# Fitting a nanobody to a UrcA family protein

A tryptophan sits in a loop of our target, a UrcA family protein from Janthinobacterium, with two aspartates right after it. That loop and the neighboring helices offer a binder both greasy surface and charge.

The target sequence: MKLVLALLLGLPLLAGAQEKLPADVAKYVENAEMCEHFAGEWDDNDKARQREIIQAIDQSCGAAQRQLKRLHVKYARQPAIKKVIAAHANDAVMSFRIQGKRG

The starting binder, a nanobody: QVQLQESGGGLVQAGGSLRLSCAASGNIFRIIAMGWYRQAPGKEREFVAGILFNGKTKYADSVKGRFTISRDNAKNTVYLQMNSLKPEDTAVYYCAVFVGLSSDTDDEYEYWGQGTQVTVSS

Predicted starting complex, target first:
């Protein structure tokens, strides 16, 4: 396949490379994006909506952080996939449930 | 089962400053957001300021520019710095935390402190 040429020529993996992600990485990406989305929301006027946002944050950010930890190790020797994993370790995923400094 | 301990309230002259603290303990690993609310005599409790786990903040219009919410993640403590206090800020101030629900849905989504009195004299 010609996907190696795309990687050699310059990197931005924005949609152009059609190599499918492994299913576990695709799930992580989905959770990381949901985490980032809901971490940008707050609704103090609608208690039911606020509850939904809090639940979505807890589930998606929690799942993404656990997946990141596991997938970082699993794909350590696959540079293209490792790069995708790192690109989706956004501020919301990284800050979720961190208690002070990392030990 | 989150326990909240508020401190820092008191009496202050108009124009003065106070800093409220609220320390969370217990099952703190699921705290998603923390905030401050207040209730003046004869009025409904109203939102003052909130902070999400990622540091994003929101303020009631009446306190923007005068109050600052912050948190110390190592201590699971949220602060409210209140500057340029007005008599209209007189209220009982309540700390609140909002948690992700466990698989056991008997737990509350939100937890509240007992409140700390802030009184601003003219």
């Amino acid at each position: 396949m010609k996907l190696v040429l795309a990687l050699l020529l310059g990197l931005p993996l924005l949609a152009g490379a059609q190599e499918k992600l492994p299913a576990d990485v695709a799930k992580y990406v989905e959770n990381a994006e949901m985490c980032e989305h809901f971490a940008g929301e707050w609704d103090d006027n609608d208690k039911a909506r606020q509850r939904e946002i809090i639940q979505a944050i807890d589930q998606s950010c929690g799942a993404a952080q656990r997946q990141l930890k596991r997938l970082h190790v699993k794909y350590a020797r696959q540079p293209a996939i490792k790069k995708v994993i790192a690109a989706h370790a956004n501020d919301a995923v990284m800050s979720f449930r961190i208690q002070g400094k990392r030990g | 089962q989150v326990q909240l301990q508020e401190s820092g309230g008191g009496l202050v002259q108009a124009g003065g400053s106070l800093r409220l603290s609220c320390a969370a303990s217990g099952n703190i690993f699921r705290i998603i957001a923390m905030g401050w609310y207040r209730q003046a005599p004869g009025k409904e409790r109203e939102f003052v300021a909130g902070i999400l786990f990622n540091g994003k903040t929101k303020y009631a219009d009446s306190v923007k520019g005068r109050f600052t919410i912050s948190r110390d993640n190592a201590k699971n403590t949220v602060y409210l710095q209140m500057n340029s206090l007005k008599p209209e800020d007189t209220a009982v101030y309540y700390c609140a935390v909002f948690v992700g629900l466990s698989s056991d849905t008997d737990d509350e989504y939100e937890y509240w402190g007992q409140g700390t009195q802030v009184t601003v004299s003219s």

Residues are numbered sequentially along each chain, with no antibody scheme. A script chooses substitutions and applies them to the running best, initially the starting binder. Every structure and binding effect here comes from computation, and none has been measured.

## I32N and K58Y

The I32N/K58Y mutant should bind the target far less avidly than the running best. In the starting binder, Ile32 of CDR1 rests against the target's Ile54, Ile57, Asp58 and Phe96, while Lys58 of CDR2 forms a salt bridge with target Asp44. The variant has no reliable docked structure. It makes a greasy contact polar and removes a charge pair, and either could be responsible.

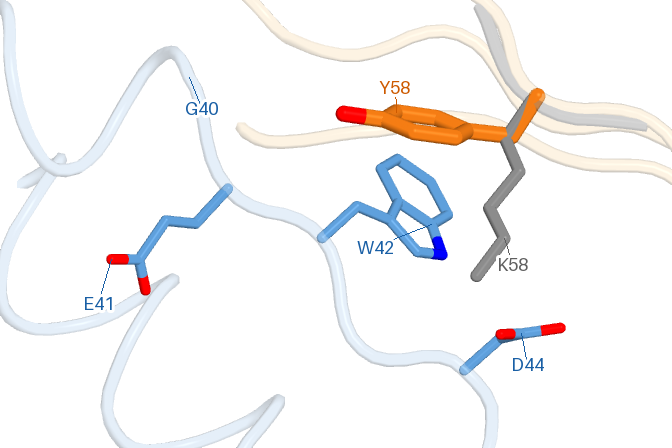
K58Y near target Trp42 and Asp44, laid onto the earlier pose, with the old side chain gray, the new one orange and target residues blue. These views use one predicted model apiece and draw its polar contacts as dashes; the text goes by what most predictions agree on, which may be fewer bonds.

## I32P

Given I32P, the variant is expected to fall far short of the running best in binding the target. No convincing pose emerges. Proline has less reach than isoleucine and constrains the backbone, so it may both uncover the target's hydrophobic patch and distort CDR1.

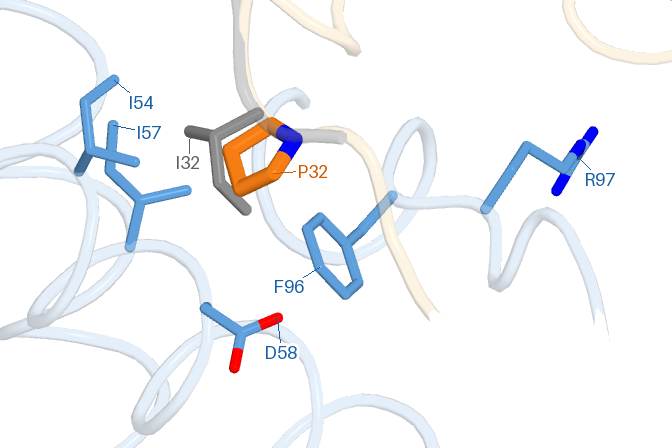
I32P beside target Ile54, Ile57, Asp58 and Phe96.

## F98T

For F98T, the predicted call is much worse. The binder's Phe98, in CDR3, lies against target Ile54, and with threonine there the complex cannot be modelled with confidence. A small, partly polar side chain probably cannot fill the ring's space.

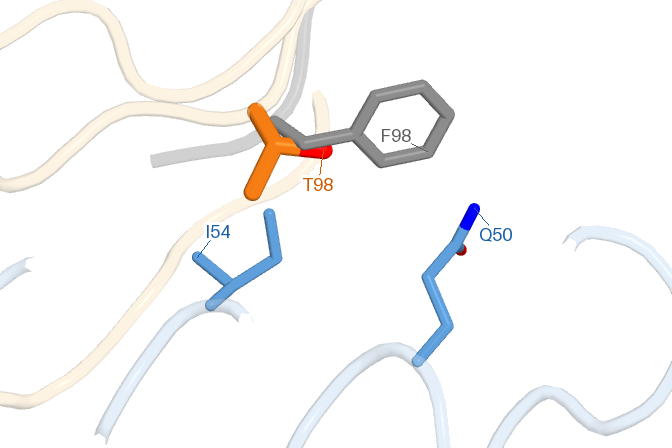
F98T laid onto the earlier pose, near target Gln50 and Ile54.

## L52W and Y109F

The L52W/Y109F mutant should bind much less avidly than the running best. The binder's Leu52, in CDR2, nestles against target Ala39 and Trp42, and its Tyr109, in CDR3, covers target Gln50, Arg51 and Ile54. The variant finds no dependable pose. Tryptophan may crowd the leucine's niche, but this pair alone cannot assign blame.

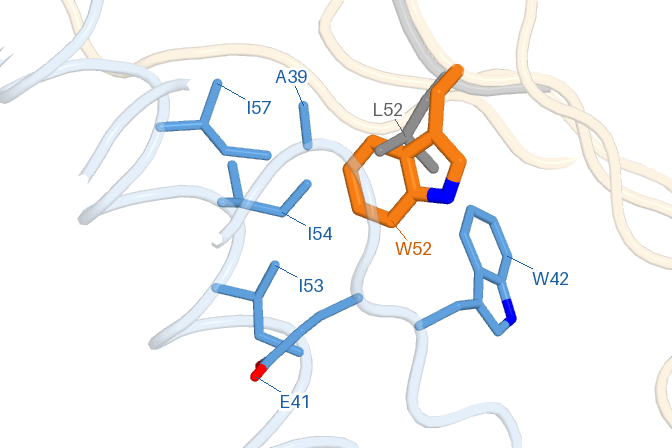
L52W among target Ala39, Trp42, Ile54 and Ile57.

## F53N

Given F53N, predicted binding falls far below the running best. The binder's Phe53, in CDR2, fits among target Ala39, Ile57, Cys61, Ala92, Ser95 and Phe96. Asparagine leaves the docking uncertain, plausibly because a short amide neither fills this largely nonpolar pocket nor finds good partners there.

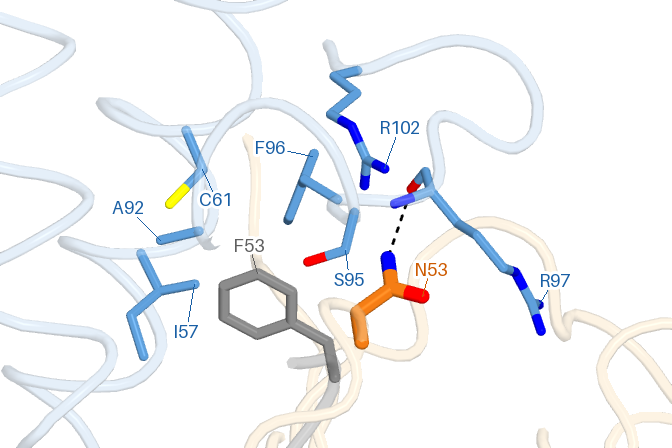
F53N near target Ile57, Cys61, Ala92, Ser95 and Phe96.

## F53S and G100H

For F53S with G100H, the predicted call is much worse. Again no trustworthy pose appears. Serine takes the ring out of the same pocket, while histidine adds bulk in CDR3 where Gly100 only grazes target Ile54 and Asp58. The result agrees with F53N, though the histidine's share is unknown.

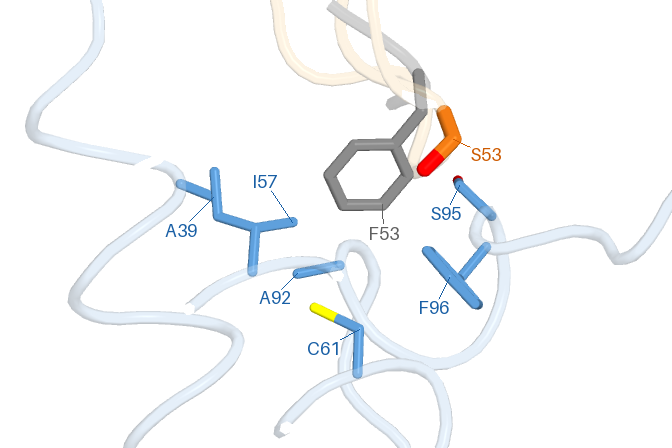
F53S near target Ala39, Ile57, Cys61 and Phe96.

## G50S

The G50S mutant should bind more avidly than the running best. The binder's Gly50, in CDR2, hardly reaches target Trp42, whereas serine makes a hydrogen bond to target Asp44. A small hydroxyl appears to use spare room to satisfy the carboxylate. This variant becomes the running best.

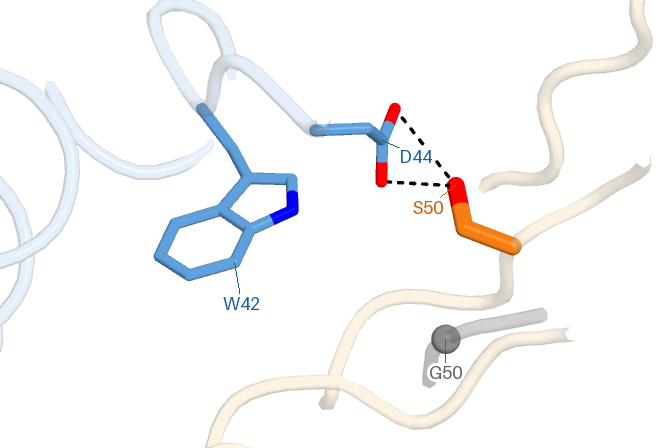
G50S beside target Trp42 and Asp44.

## Y109F

Given Y109F, the variant is expected to surpass the running best in binding. Phenylalanine keeps the tyrosine's contacts with target Gln50, Arg51 and Ile54 and adds Lys47. The binder's Lys58 also regains its salt bridge to target Asp44, absent from the preceding model.

Lysine and arginine have greasy stems, which a plain ring may cover more comfortably without a hydroxyl. Y109F is carried forward, and L52W becomes the likelier culprit in the earlier pair.

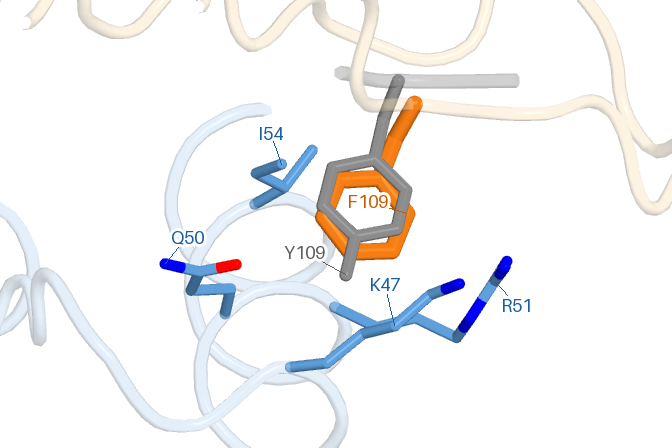
Y109F against target Lys47, Gln50, Arg51 and Ile54.

## R30S and E110D

For R30S with E110D, the predicted call is better. In the binder's CDR1, Ser30 replaces arginine's salt bridge to target Asp58 with a hydrogen bond and still touches target Phe96. In CDR3, Asp110 keeps glutamate's salt bridge to target Lys47 but gives up the packing against it. The binder's Phe53 also recovers contact with target Cys61.

Shorter side chains may let the surfaces settle together, though neither substitution can be credited alone. Both join the running best.

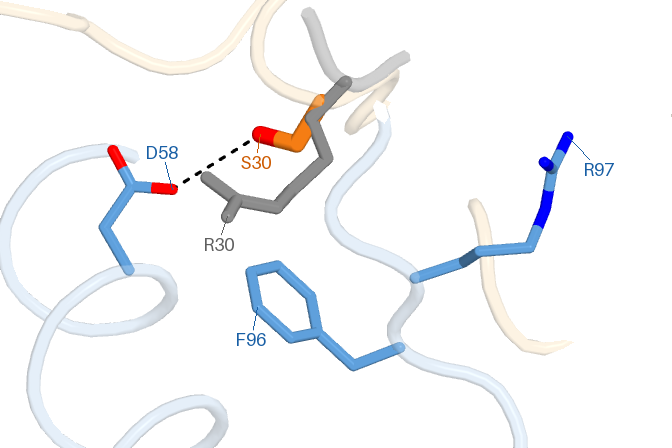
R30S near target Asp58, Phe96 and Arg97.

## S102T

The S102T mutant should bind about as well as the running best. Serine and threonine at this CDR3 position both merely brush the target's Arg102, so the extra methyl group seems to have little to do. Serine stays.

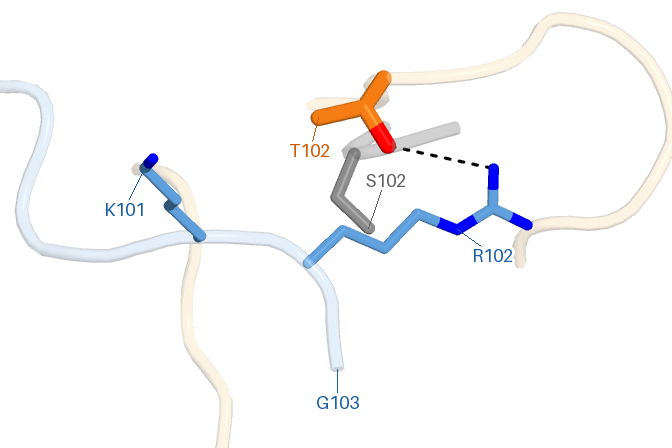
S102T near target Lys101, Arg102 and Gly103.

## F29N

Given F29N, the variant is expected to roughly equal the running best in binding. The binder's Phe29, in CDR1, leans on target Asp58, Ile98 and Arg102. Asparagine loses those contacts but keeps the backbone-to-backbone hydrogen bond with target Gln99, suggesting that the ring contributes little. The running best is unchanged.

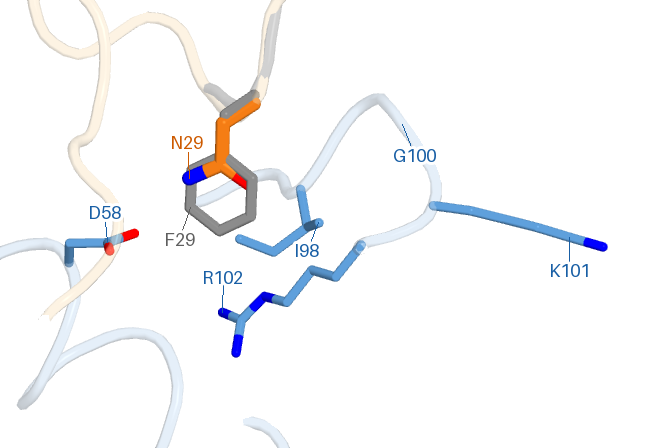
F29N near target Asp58, Ile98 and Arg102.

## I31Y

For I31Y, the predicted call is much worse. The binder's Ile31, in CDR1, only skims target Gln99. With tyrosine the nanobody shifts, and the new ring grazes target His72 instead. Binder Phe29 loses its hold on target Ile98 and Gln99, and binder Leu52 leaves target Ala39. Isoleucine's slight contact does not explain this; perhaps it helps shape the loop.

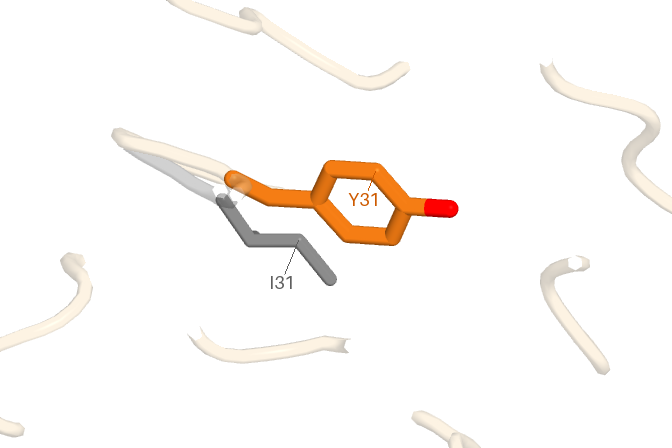
I31Y with the old binder laid onto the new pose, where no target residue is close enough to be drawn.

## L101T

The L101T mutant should bind much as the running best does. This CDR3 residue hydrogen-bonds to target Asp58 through its backbone, which threonine does just as leucine did. The binder's Thr105 picks up a backbone hydrogen bond to target Arg51 without a clear predicted benefit, and leucine stays.

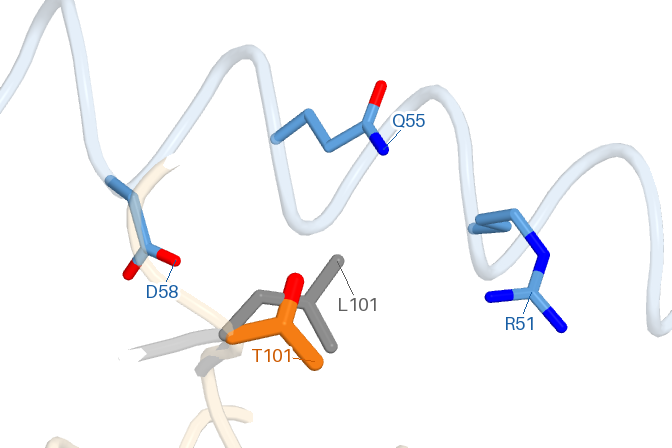
L101T near target Arg51, Gln55 and Asp58.

## S30Y and S50N

Given S30Y and S50N, the variant is expected to fall short of the running best in binding. The binder's Tyr30 keeps the hydrogen bond to target Asp58 and spreads from Phe96 onto Arg97 and Gln99, while its Asn50 still bonds to target Asp44. Binder Tyr37 gains packing against that aspartate, and binder Asn54 against target Asp91 and Ala92.

However, the binder's Phe29 and Asn76 lose their hydrogen bonds to target Gln99, and its Phe53 loses target Cys61. Either larger side chain could be nudging the interface out of register. Both serines stay.

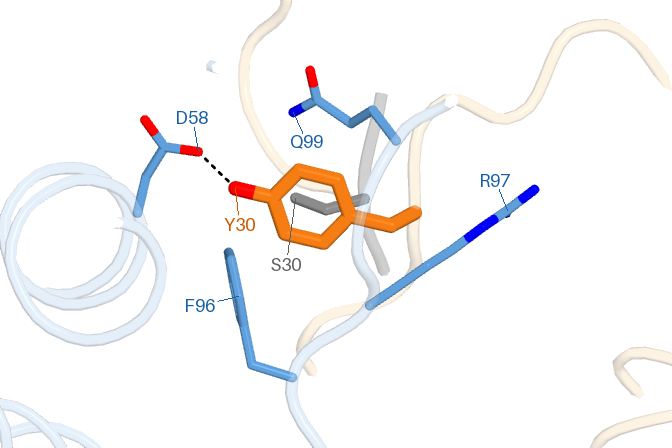
S30Y beside target Asp58, Phe96, Arg97 and Gln99.

## L52Y

For L52Y, the predicted call is much worse. The pose moves, and the binder's Tyr52 lands on target Met94, giving up leucine's contacts with Ala39 and Trp42. Together with the L52W pair, this suggests a niche too tight for a large aromatic.

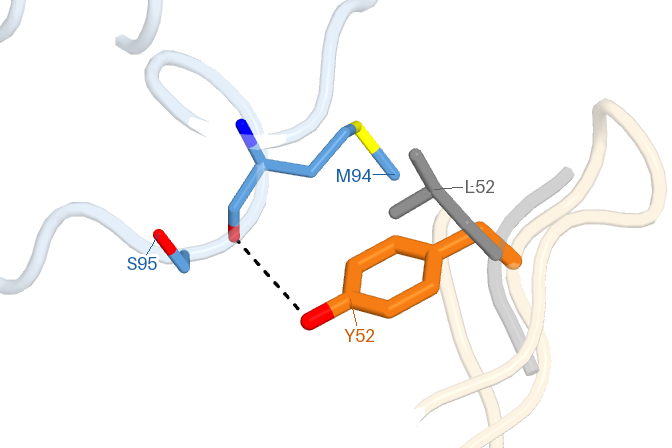
L52Y near target Met94 and Ser95, with the old binder laid onto the new pose.

## E108P

The E108P mutant should bind about as avidly as the running best. Proline in CDR3 gives up glutamate's salt bridge to target Lys47 and makes no lasting contact of its own. The binder's Asp107 also loses a backbone hydrogen bond to target Arg51. The salt bridge may be dispensable because binder Asp110 pairs with the same lysine. Glutamate stays.

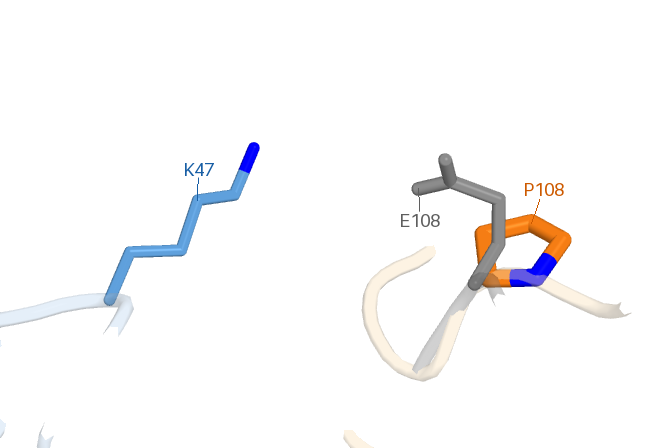
E108P near target Lys47.

## F29V

Given F29V, predicted binding roughly equals that of the running best. Like asparagine, valine sheds the ring's contacts with target Asp58, Ile98 and Arg102 while preserving the backbone bond to Gln99. Polar and greasy replacements fare alike, so the backbone seems to matter more than the side chain. Phenylalanine stays.

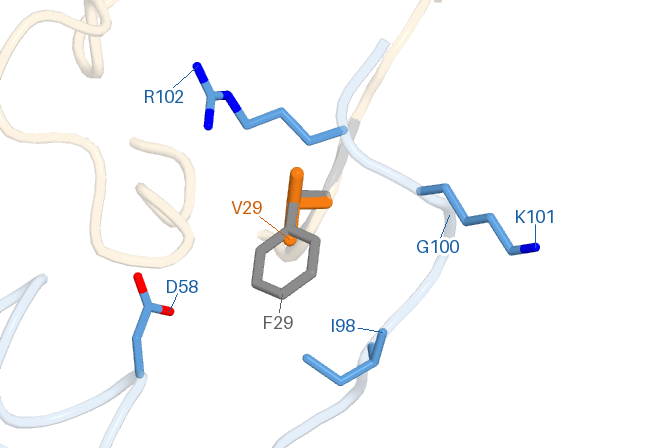
F29V near target Asp58, Ile98 and Arg102.

## The resulting design and what the target wants

The overall best carries R30S, G50S, Y109F and E110D. It has a confidently modelled interface and is predicted to bind far better than the starting nanobody.

Its sequence: QVQLQESGGGLVQAGGSLRLSCAASGNIFSIIAMGWYRQAPGKEREFVASILFNGKTKYADSVKGRFTISRDNAKNTVYLQMNSLKPEDTAVYYCAVFVGLSSDTDDEFDYWGQGTQVTVSS

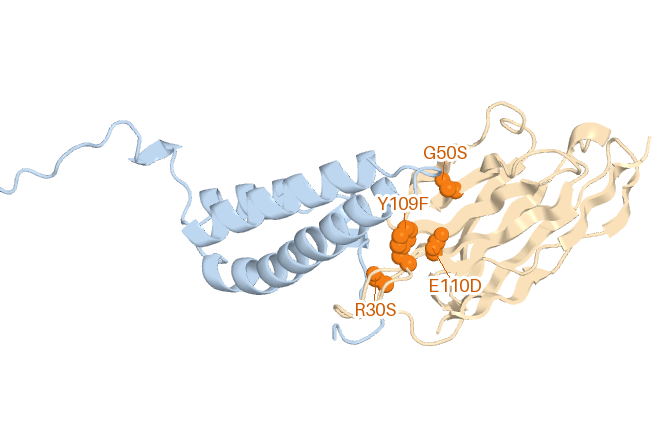
The final complex, with the target pale blue, the binder pale orange and side chains that differ from the start shown as orange spheres.

The predictions favor a closely fitted hydrophobic core. The binder's Phe53 fills the pocket around target Ile57 and Phe96, while its Ile32, Leu52 and Phe98 all meet target Trp42 in the final model. Binder Phe109 covers the helix from target Lys47 to Ile54, where a plain ring is preferred to tyrosine.

Around that core, the models favor short polar side chains on the binder: Ser50 for target Asp44 and, supported only as a pair, Ser30 for target Asp58 with Asp110 for target Lys47. Binder positions 29 and 101 bond through the backbone and, like 102 and 108, tolerate the replacements tried.

The predictions argue against small polar residues at binder positions 53 and 98, proline at 32, large aromatics at 31 and 52, and enlarging 30 and 50 together. This target appears to want its greasy niches filled to size, with compact polar partners for the charges around them.